# A minibinder against Tylenchina riboflavin kinase

The only histidine in this site on riboflavin kinase from Tylenchina sat on a strand, near a target helix bearing both hydrophobic and charged side chains. All structures and binding effects described here were computed rather than measured.

Target sequence: MTLSTNAIADSATKLLPYFFRGKVVYGFGRGGKKLNCPTANLEPATVVLLPNEFPNGVYAGFAKVDKSELYPMVMSVGYNPHFNNEKKTLEVHILKEFDNDFYDSVVEAVALEYIRPMQSFTSLGELIDAIESDKDSARSTMNAARLVEYQNHSFFSS

Starting binder, 69 residues: MNEAVREAVERILRRFRRGNSPERVARELEDFIDEIRALARSNIDPTMRRLARELIEELEEVLEELRRR

Co-folded model of the target and the binder:
């Protein structure tokens, strides 16, 4: 057993559940608009509220976009290596294929489980595997009973 | 195109084309591109970031082709 592995998981657990809300920011690589199945980059104001001691890594939880239903999500917390490690990054991927585009949308979310630390990949195959493994972990841990519990939570009842 | 990128494109497309309409493939591909971009942005070393960017560029070309149909 390594202390760093247990310490990271313990530190993350102390900060969960973590509820947050924020506007989605688009990347411009695909026409500058939010698309059907977003990996949401949240606006800086939301990211700044994330505690500095919040461990970097990948988390599972639930999220919704605007007035949608609540769905499982994968959340990534990291630092941008090009900004002096002063700012965390917060990416949310909702495990739902939406039929419509999102514009100026608000994501409301709760992180519930720490899945893994951030990972260095040695191949594109490993990167692809990690994307799928994270989604599978989120689907299995964000079960129906938990969905009902959080769907009724006052944070999401507006 | 880098051979690793070519193999990755083929793997991703094989995954999404199973019995799906071009419209569904396009939506799933957009989502997957976003996930690659997110992982590449945060914590992947510079070599992997370059490979991921190249992969994204190739997948975006495929996405553009699917939307022209």
């Amino acid at each position: 057993m390594t202390l760093s592995t247990n310490a990271i998981a313990d530190s993350a657990t102390k900060l969960l559940p973590y509820f947050f809300r924020g506007k989605v920011v688009y990347g411009f690589g695909r026409g500058g608009k939010k698309l059907n199945c977003p990996t949401a980059n949240l606006e800086p104001a939301t990211v700044v509220l994330l505690p500095n001691e919040f461990p970097n890594g990948v988390y599972a939880g639930f999220a919704k976009v605007d007035k949608s239903e609540l769905y499982p999500m994968v959340m990534s917390v990291g630092y941008n290596p090009h900004f002096n490690n002063e700012k965390k990054t917060l990416e949310v991927h909702i495990l739902k294929e939406f039929d419509n585009d999102f514009y100026d949308s608000v994501v409301e979310a709760v992180a519930l489980e720490y899945i893994r630390p951030m990972q260095s990949f040695t191949s594109l195959g490993e990167l692809i595997d990690a994307i799928e493994s994270d989604k599978d972990s989120a689907r299995s841990t964000m079960n129906a009973a938990r969905l009902v519990e959080y769907q009724n939570h006052s944070f999401f009842s507006s | 195109m880098n051979e690793a990128v070519r193999e990755a494109v083929e793997r991703i497309l094989r995954r999404f084309r199973r019995g799906n309409s071009p419209e569904r493939v396009a939506r799933e591909l957009e989502d997957f591109i976003d996930e690659i971009r997110a992982l590449a942005r945060s914590n992947i070393d510079p070599t992997m970031r370059r490979l991921a960017r190249e992969l994204i560029e190739e997948l975006e070309e495929v996405l553009e082709e699917l939307r022209r149909r």

Helix 2 of the starting binder crossed that histidine, H93, and rested against target L127 and I131. Helix 1 met target L124, I128, D129 and E132, while helix 3 covered target F121 to L124. Each step made substitutions in the template, meaning the best design up to that point.

Step 1. R to K at position 15 and E to F at position 35 were tried; predicted binding rose. On helix 2, F35 gave up the glutamate's hydrogen bond to target H93, stayed against H93, I131 and K135, and also reached V74 and L95. This largely hydrophobic patch probably suited a ring better than a carboxylate. On helix 1, K15 preserved the salt bridge to target E132. Neither substitution was tested alone, and both entered the template.

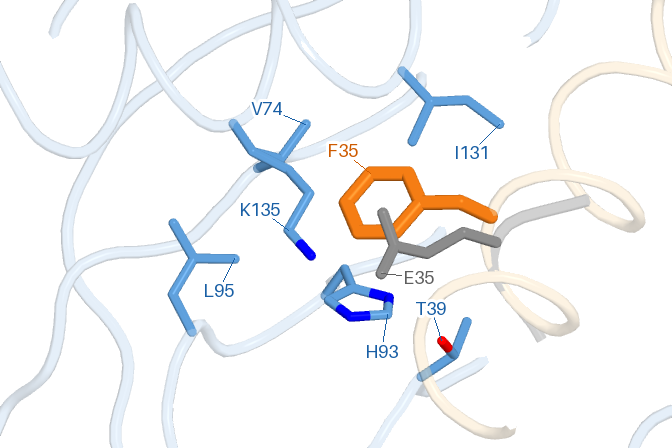
E to F at position 35 among target V74, H93, L95, I131 and K135, with the old side chain gray, the new one orange and target residues blue. Dashes in these pictures mark polar contacts in a single prediction; the discussion ignores those that don't recur across predictions.

Step 2. In the variant with F to G at position 35 and E to A at position 64, modelled binding was weaker than in the template. Lacking a side chain, G35 only grazed target H93 and I131, while A64 on helix 3 lost a salt bridge to target R30. Either loss could have mattered, and the template stood.

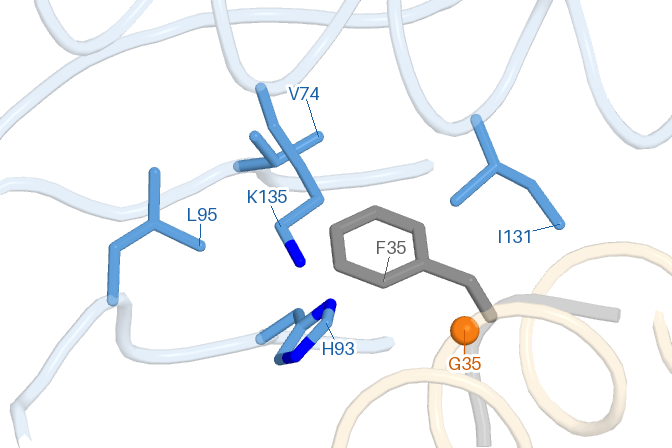
F to G at position 35, with target V74, H93, L95, I131 and K135.

Step 3. With D to N at position 31 and L to D at position 39, the binder seemed, by prediction, to bind about as strongly as the template. N31 replaced a salt bridge to target K135 with a hydrogen bond and touched C37. D39 exchanged hydrophobic contact with target F121 and I131 for a salt bridge to R116, close to the like-charged D134. Gains and losses may have cancelled; neither substitution was kept.

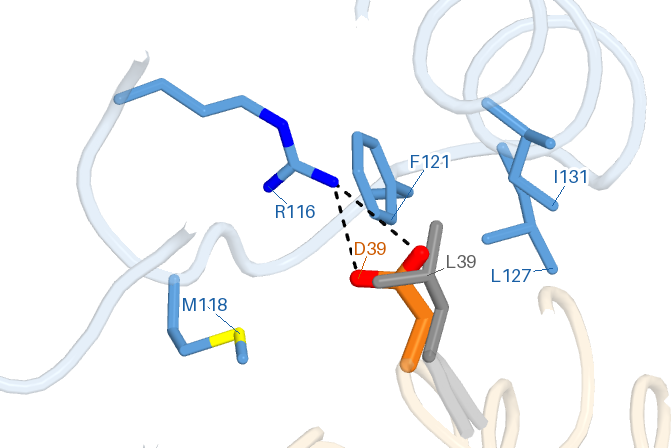
L to D at position 39, with target R116, F121, L127 and I131.

Step 4. A to S at position 38 and L to E at position 39 rendered the binder more potent in predicted binding. The S38 hydroxyl hydrogen-bonded to target E91, which alanine had scarcely reached. E39 paired with target R116 and retained contact with F121 and L127, though it lost I131 and lay near D134. Its extra methylene, compared with aspartate, may have helped it combine charge pairing with packing. Both substitutions were carried forward.

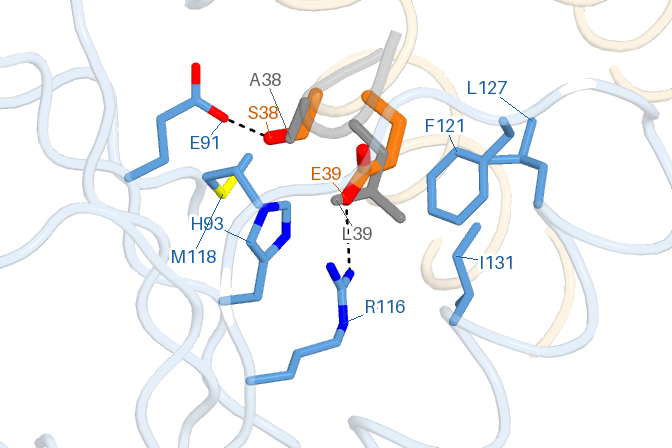
L to E at position 39 and A to S at position 38, with target E91, R116, F121 and L127.

Step 5. The variant with E to K at position 28 and S to Y at position 42 was expected to bind more tightly than the template. The charge reversal turned a likely repulsion from target E97 into a salt bridge. Where serine had only brushed target M118, Y42 lay against G78, Y79 and M118 and hydrogen-bonded to T89. Both of these helix 2 substitutions plausibly helped, and both joined the template.

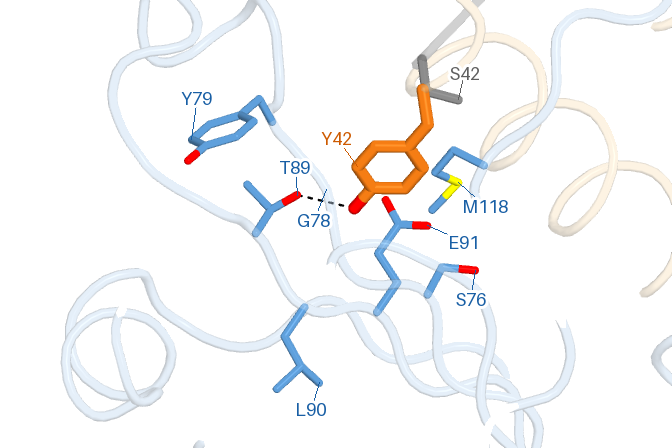
S to Y at position 42, with target G78, Y79, T89 and M118.

Step 6. Judged against the template, R to F at position 27 and F to H at position 35 conferred diminished predicted binding. Position 27 hardly engaged the target either way. H35 hydrogen-bonded to target H93 but no longer reached V74 or L95, suggesting that a polar bond was a poor trade for hydrophobic coverage here. The pair was dropped.

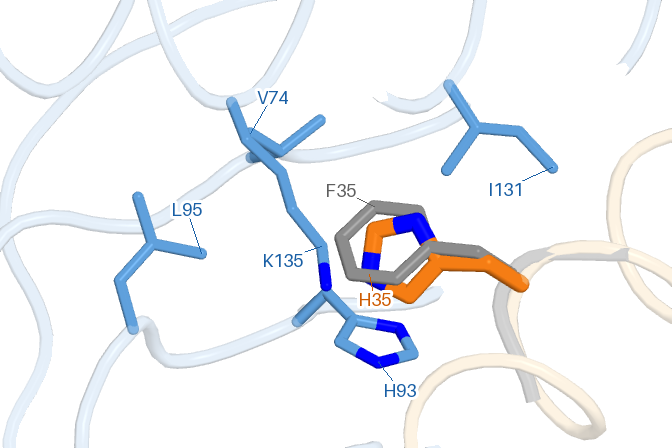
F to H at position 35, with target V74, H93, L95, I131 and K135.

Step 7. A to E at position 4 and D to R at position 31 were tried; computed binding held steady. E4 met target S123 and hydrogen-bonded to the backbone of L124, a residue alanine had only skimmed. R31 left target P38 and the K135 salt bridge for E97 and the backbone of K96. The new contacts may merely have offset the lost ones, and the template was unchanged.

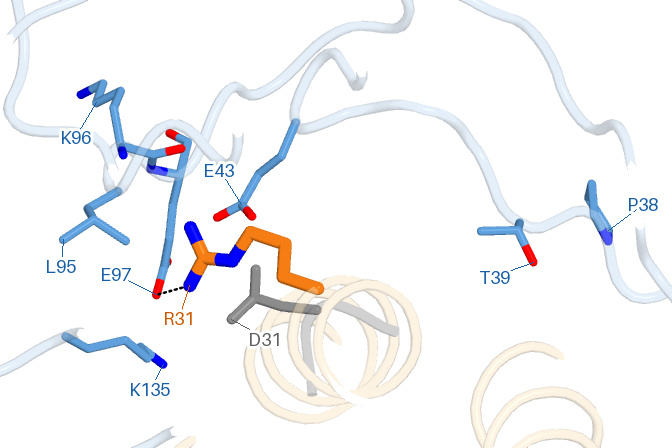
D to R at position 31, with target P38, K96, E97 and K135.

Step 8. In the variant with R to S at position 27 and D to S at position 34, predicted binding was as strong as in the template. S27 gained a hydrogen bond to target E97, while binder K28 lost its salt bridge there. S34 gave up the salt bridge to target R30, kept a hydrogen bond to T39 and added one to H93. This apparently even polar exchange was not adopted.

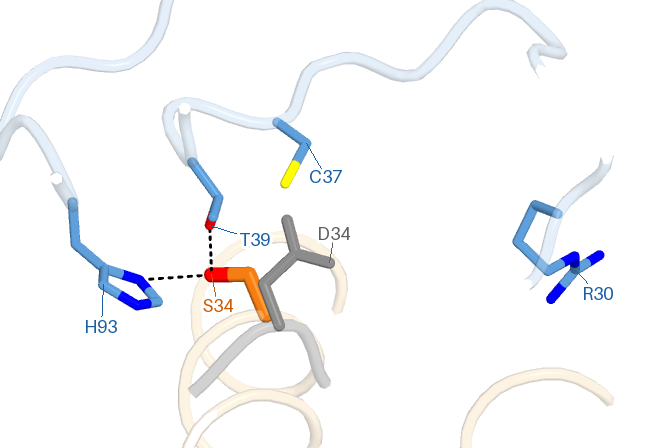
D to S at position 34, with target R30, T39 and H93.

Step 9. With D to V at position 31 and F to W at position 35, the binder seemed to bind less strongly in the model. V31 stayed against target P38 but forfeited the salt bridge to K135. W35 touched the same target residues as phenylalanine, while binder F32 lost contact with target E132. The missing charge or the bulkier ring could have been responsible, and neither was retained.

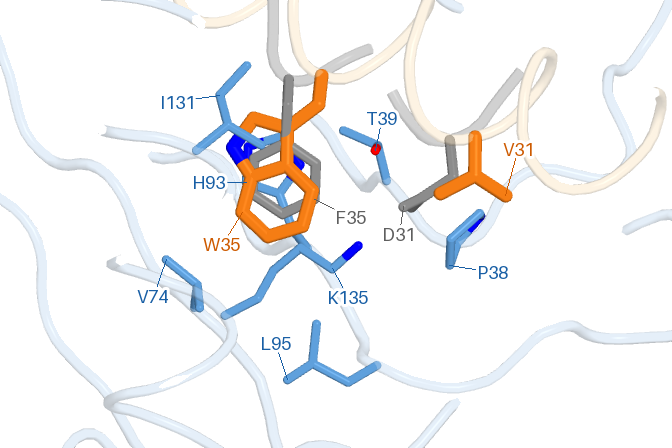
F to W at position 35 and D to V at position 31, with target P38, V74, H93, L95 and K135.

Step 10. K to R at position 15 and D to E at position 34 left the binder about equally potent in predicted binding. Both substitutions conserved charge, and the respective salt bridges to target E132 and R30 persisted. R15 added packing against E132, while E34 still touched target T39 but lost the hydrogen bond. Side-chain length appeared to matter little here, and the template remained.

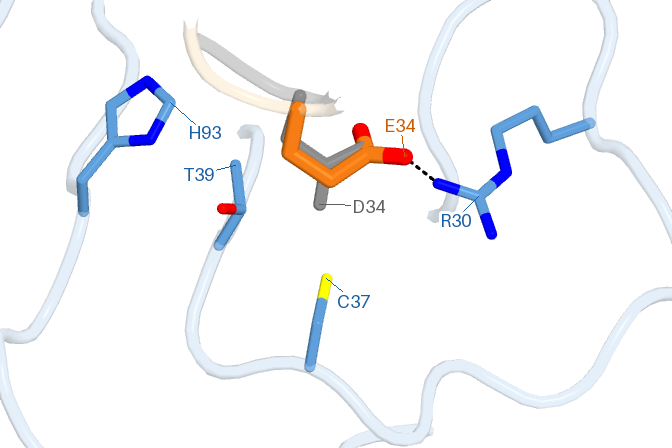
D to E at position 34, with target R30 and T39.

Step 11. The variant with R to K at position 41 and E to N at position 60 was expected to bind about as well as the template. K41 lost arginine's contact with target N80 but maintained the salt bridge to E91, so either positive residue seemed adequate. Position 60 on helix 3 had no lasting target contact before or after. Neither substitution was taken forward.

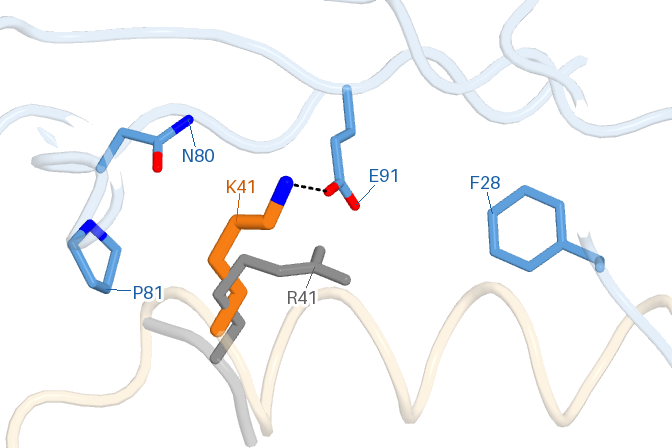
R to K at position 41, with target N80, P81 and E91.

Step 12. Judged against the template, D to Y at position 34 and E to K at position 39 reduced modelled binding. Y34 touched target C37 in place of the polar bonds to R30 and T39. K39 formed a salt bridge with target D134 but brought a positive charge close to R116. That repulsion may have outweighed the new pairing, although the losses at position 34 could also have contributed. Both were discarded.

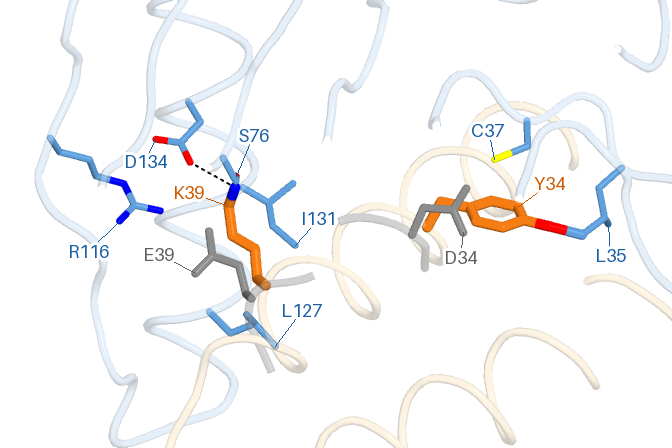
E to K at position 39 and D to Y at position 34, with target C37, R116, L127 and D134.

Step 13. F to G at position 35 and Y to R at position 42 were tried; predicted binding dropped. Glycine again vacated the patch around target V74 and L95. R42 lost target Y79, kept a hydrogen bond to T89, and gained a salt bridge to E91 and hydrogen bonds to the S76 and G78 backbone. These apparently could not compensate for the missing rings, though arginine's own effect was unresolved. The template stood.

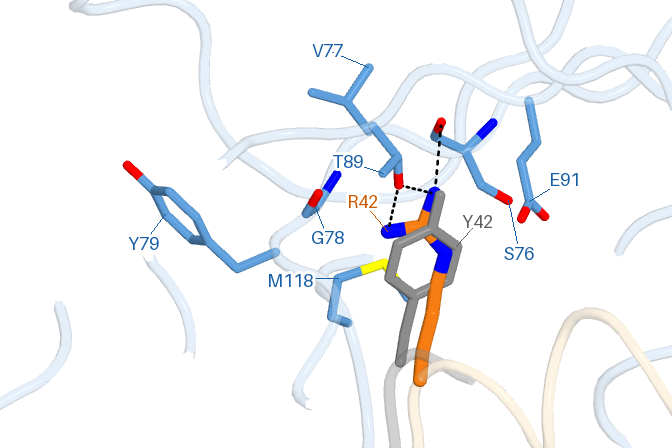
Y to R at position 42, with target S76, G78, Y79, T89 and E91.

Step 14. In the variant with M to F at position 48 and R to F at position 67, computed binding roughly matched the template. On helix 3, F48 covered target F121, S123 and L124 as methionine had, exchanging T122 for L127. Either hydrophobic side chain seemed to suit this surface. Position 67 made no persistent target contact in either form, and the pair was not kept.

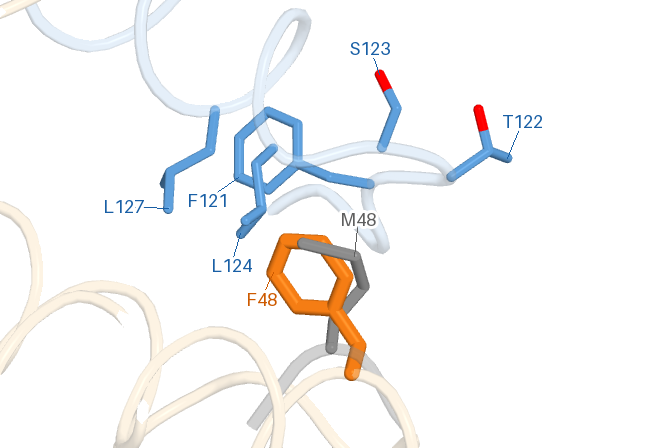
M to F at position 48, with target F121, T122, S123, L124 and L127.

Step 15. With D to V at position 31 and N to K at position 43, the binder seemed, by prediction, to bind less strongly. K43, in a binder loop, settled against target F121, which asparagine had only grazed. V31 again lacked the salt bridge to target K135, and binder I36 lost contact with target L127. The echo of step 9 cast suspicion on valine without isolating it. The template was retained.

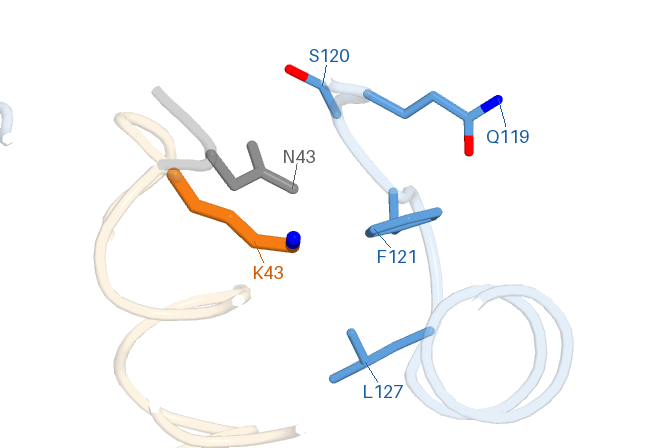
N to K at position 43, with target Q119, S120 and F121.

Step 16. I to W at position 12 and E to D at position 39 rendered the binder far less potent in predicted binding. The binder shifted on the target. D39 lost target R116, L127 and I131 and only just reached E91. W12 still touched target I128, but binder R11 and K15 lost their salt bridges to E132, with K15 turning to target D129. Since aspartate had been tolerated in step 3, albeit in an earlier template, the bulky tryptophan may have displaced helix 1. Neither substitution was adopted.

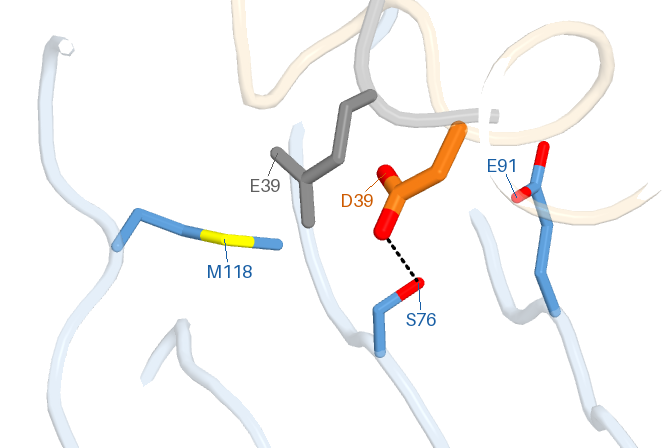
E to D at position 39, with the old binder superimposed on the new pose beside target S76, E91 and M118.

The best design overall was the template from step 5, carrying K15, K28, F35, S38, E39 and Y42. Its predicted binding was far better than that of the starting binder, and its interface was modelled with confidence.

Final sequence: MNEAVREAVERILRKFRRGNSPERVARKLEDFIDFIRSEARYNIDPTMRRLARELIEELEEVLEELRRR

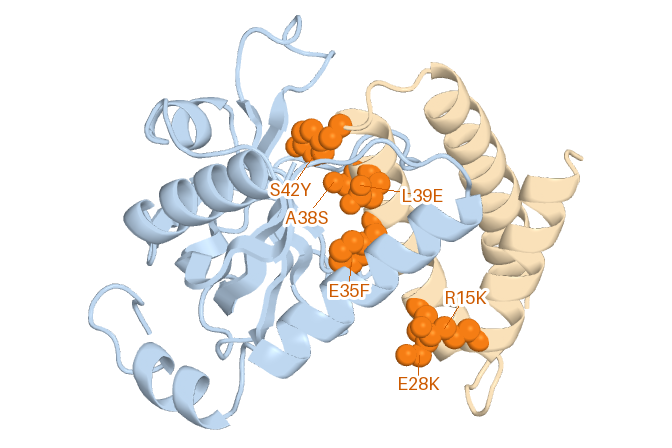
The whole final complex, with the target pale blue, the binder pale orange and side chains that differ from the start as orange spheres.

The predictions favored an interface carried by binder helix 2, although paired substitutions left each residue's share an inference. Phenylalanine suited position 35, against target V74, H93, L95 and I131. The best design combined it with glutamate at 39 beside target R116, a small hydroxyl at 38 for target E91, tyrosine at 42 against target Y79 and M118, and a positive charge at 28 facing target E97. On the flanking helices, hydrophobic residues covered target L124 and I128, and basic residues met target D129 and E132.

The predictions tolerated K or R at binder positions 15 and 41, D, E or S at 34, M or F at 48, and D, N or R at 31. They argued against glycine, histidine or tryptophan at 35 and valine at 31, against lysine at 39 together with tyrosine at 34, and most strongly against tryptophan at 12 combined with the shorter acid at 39.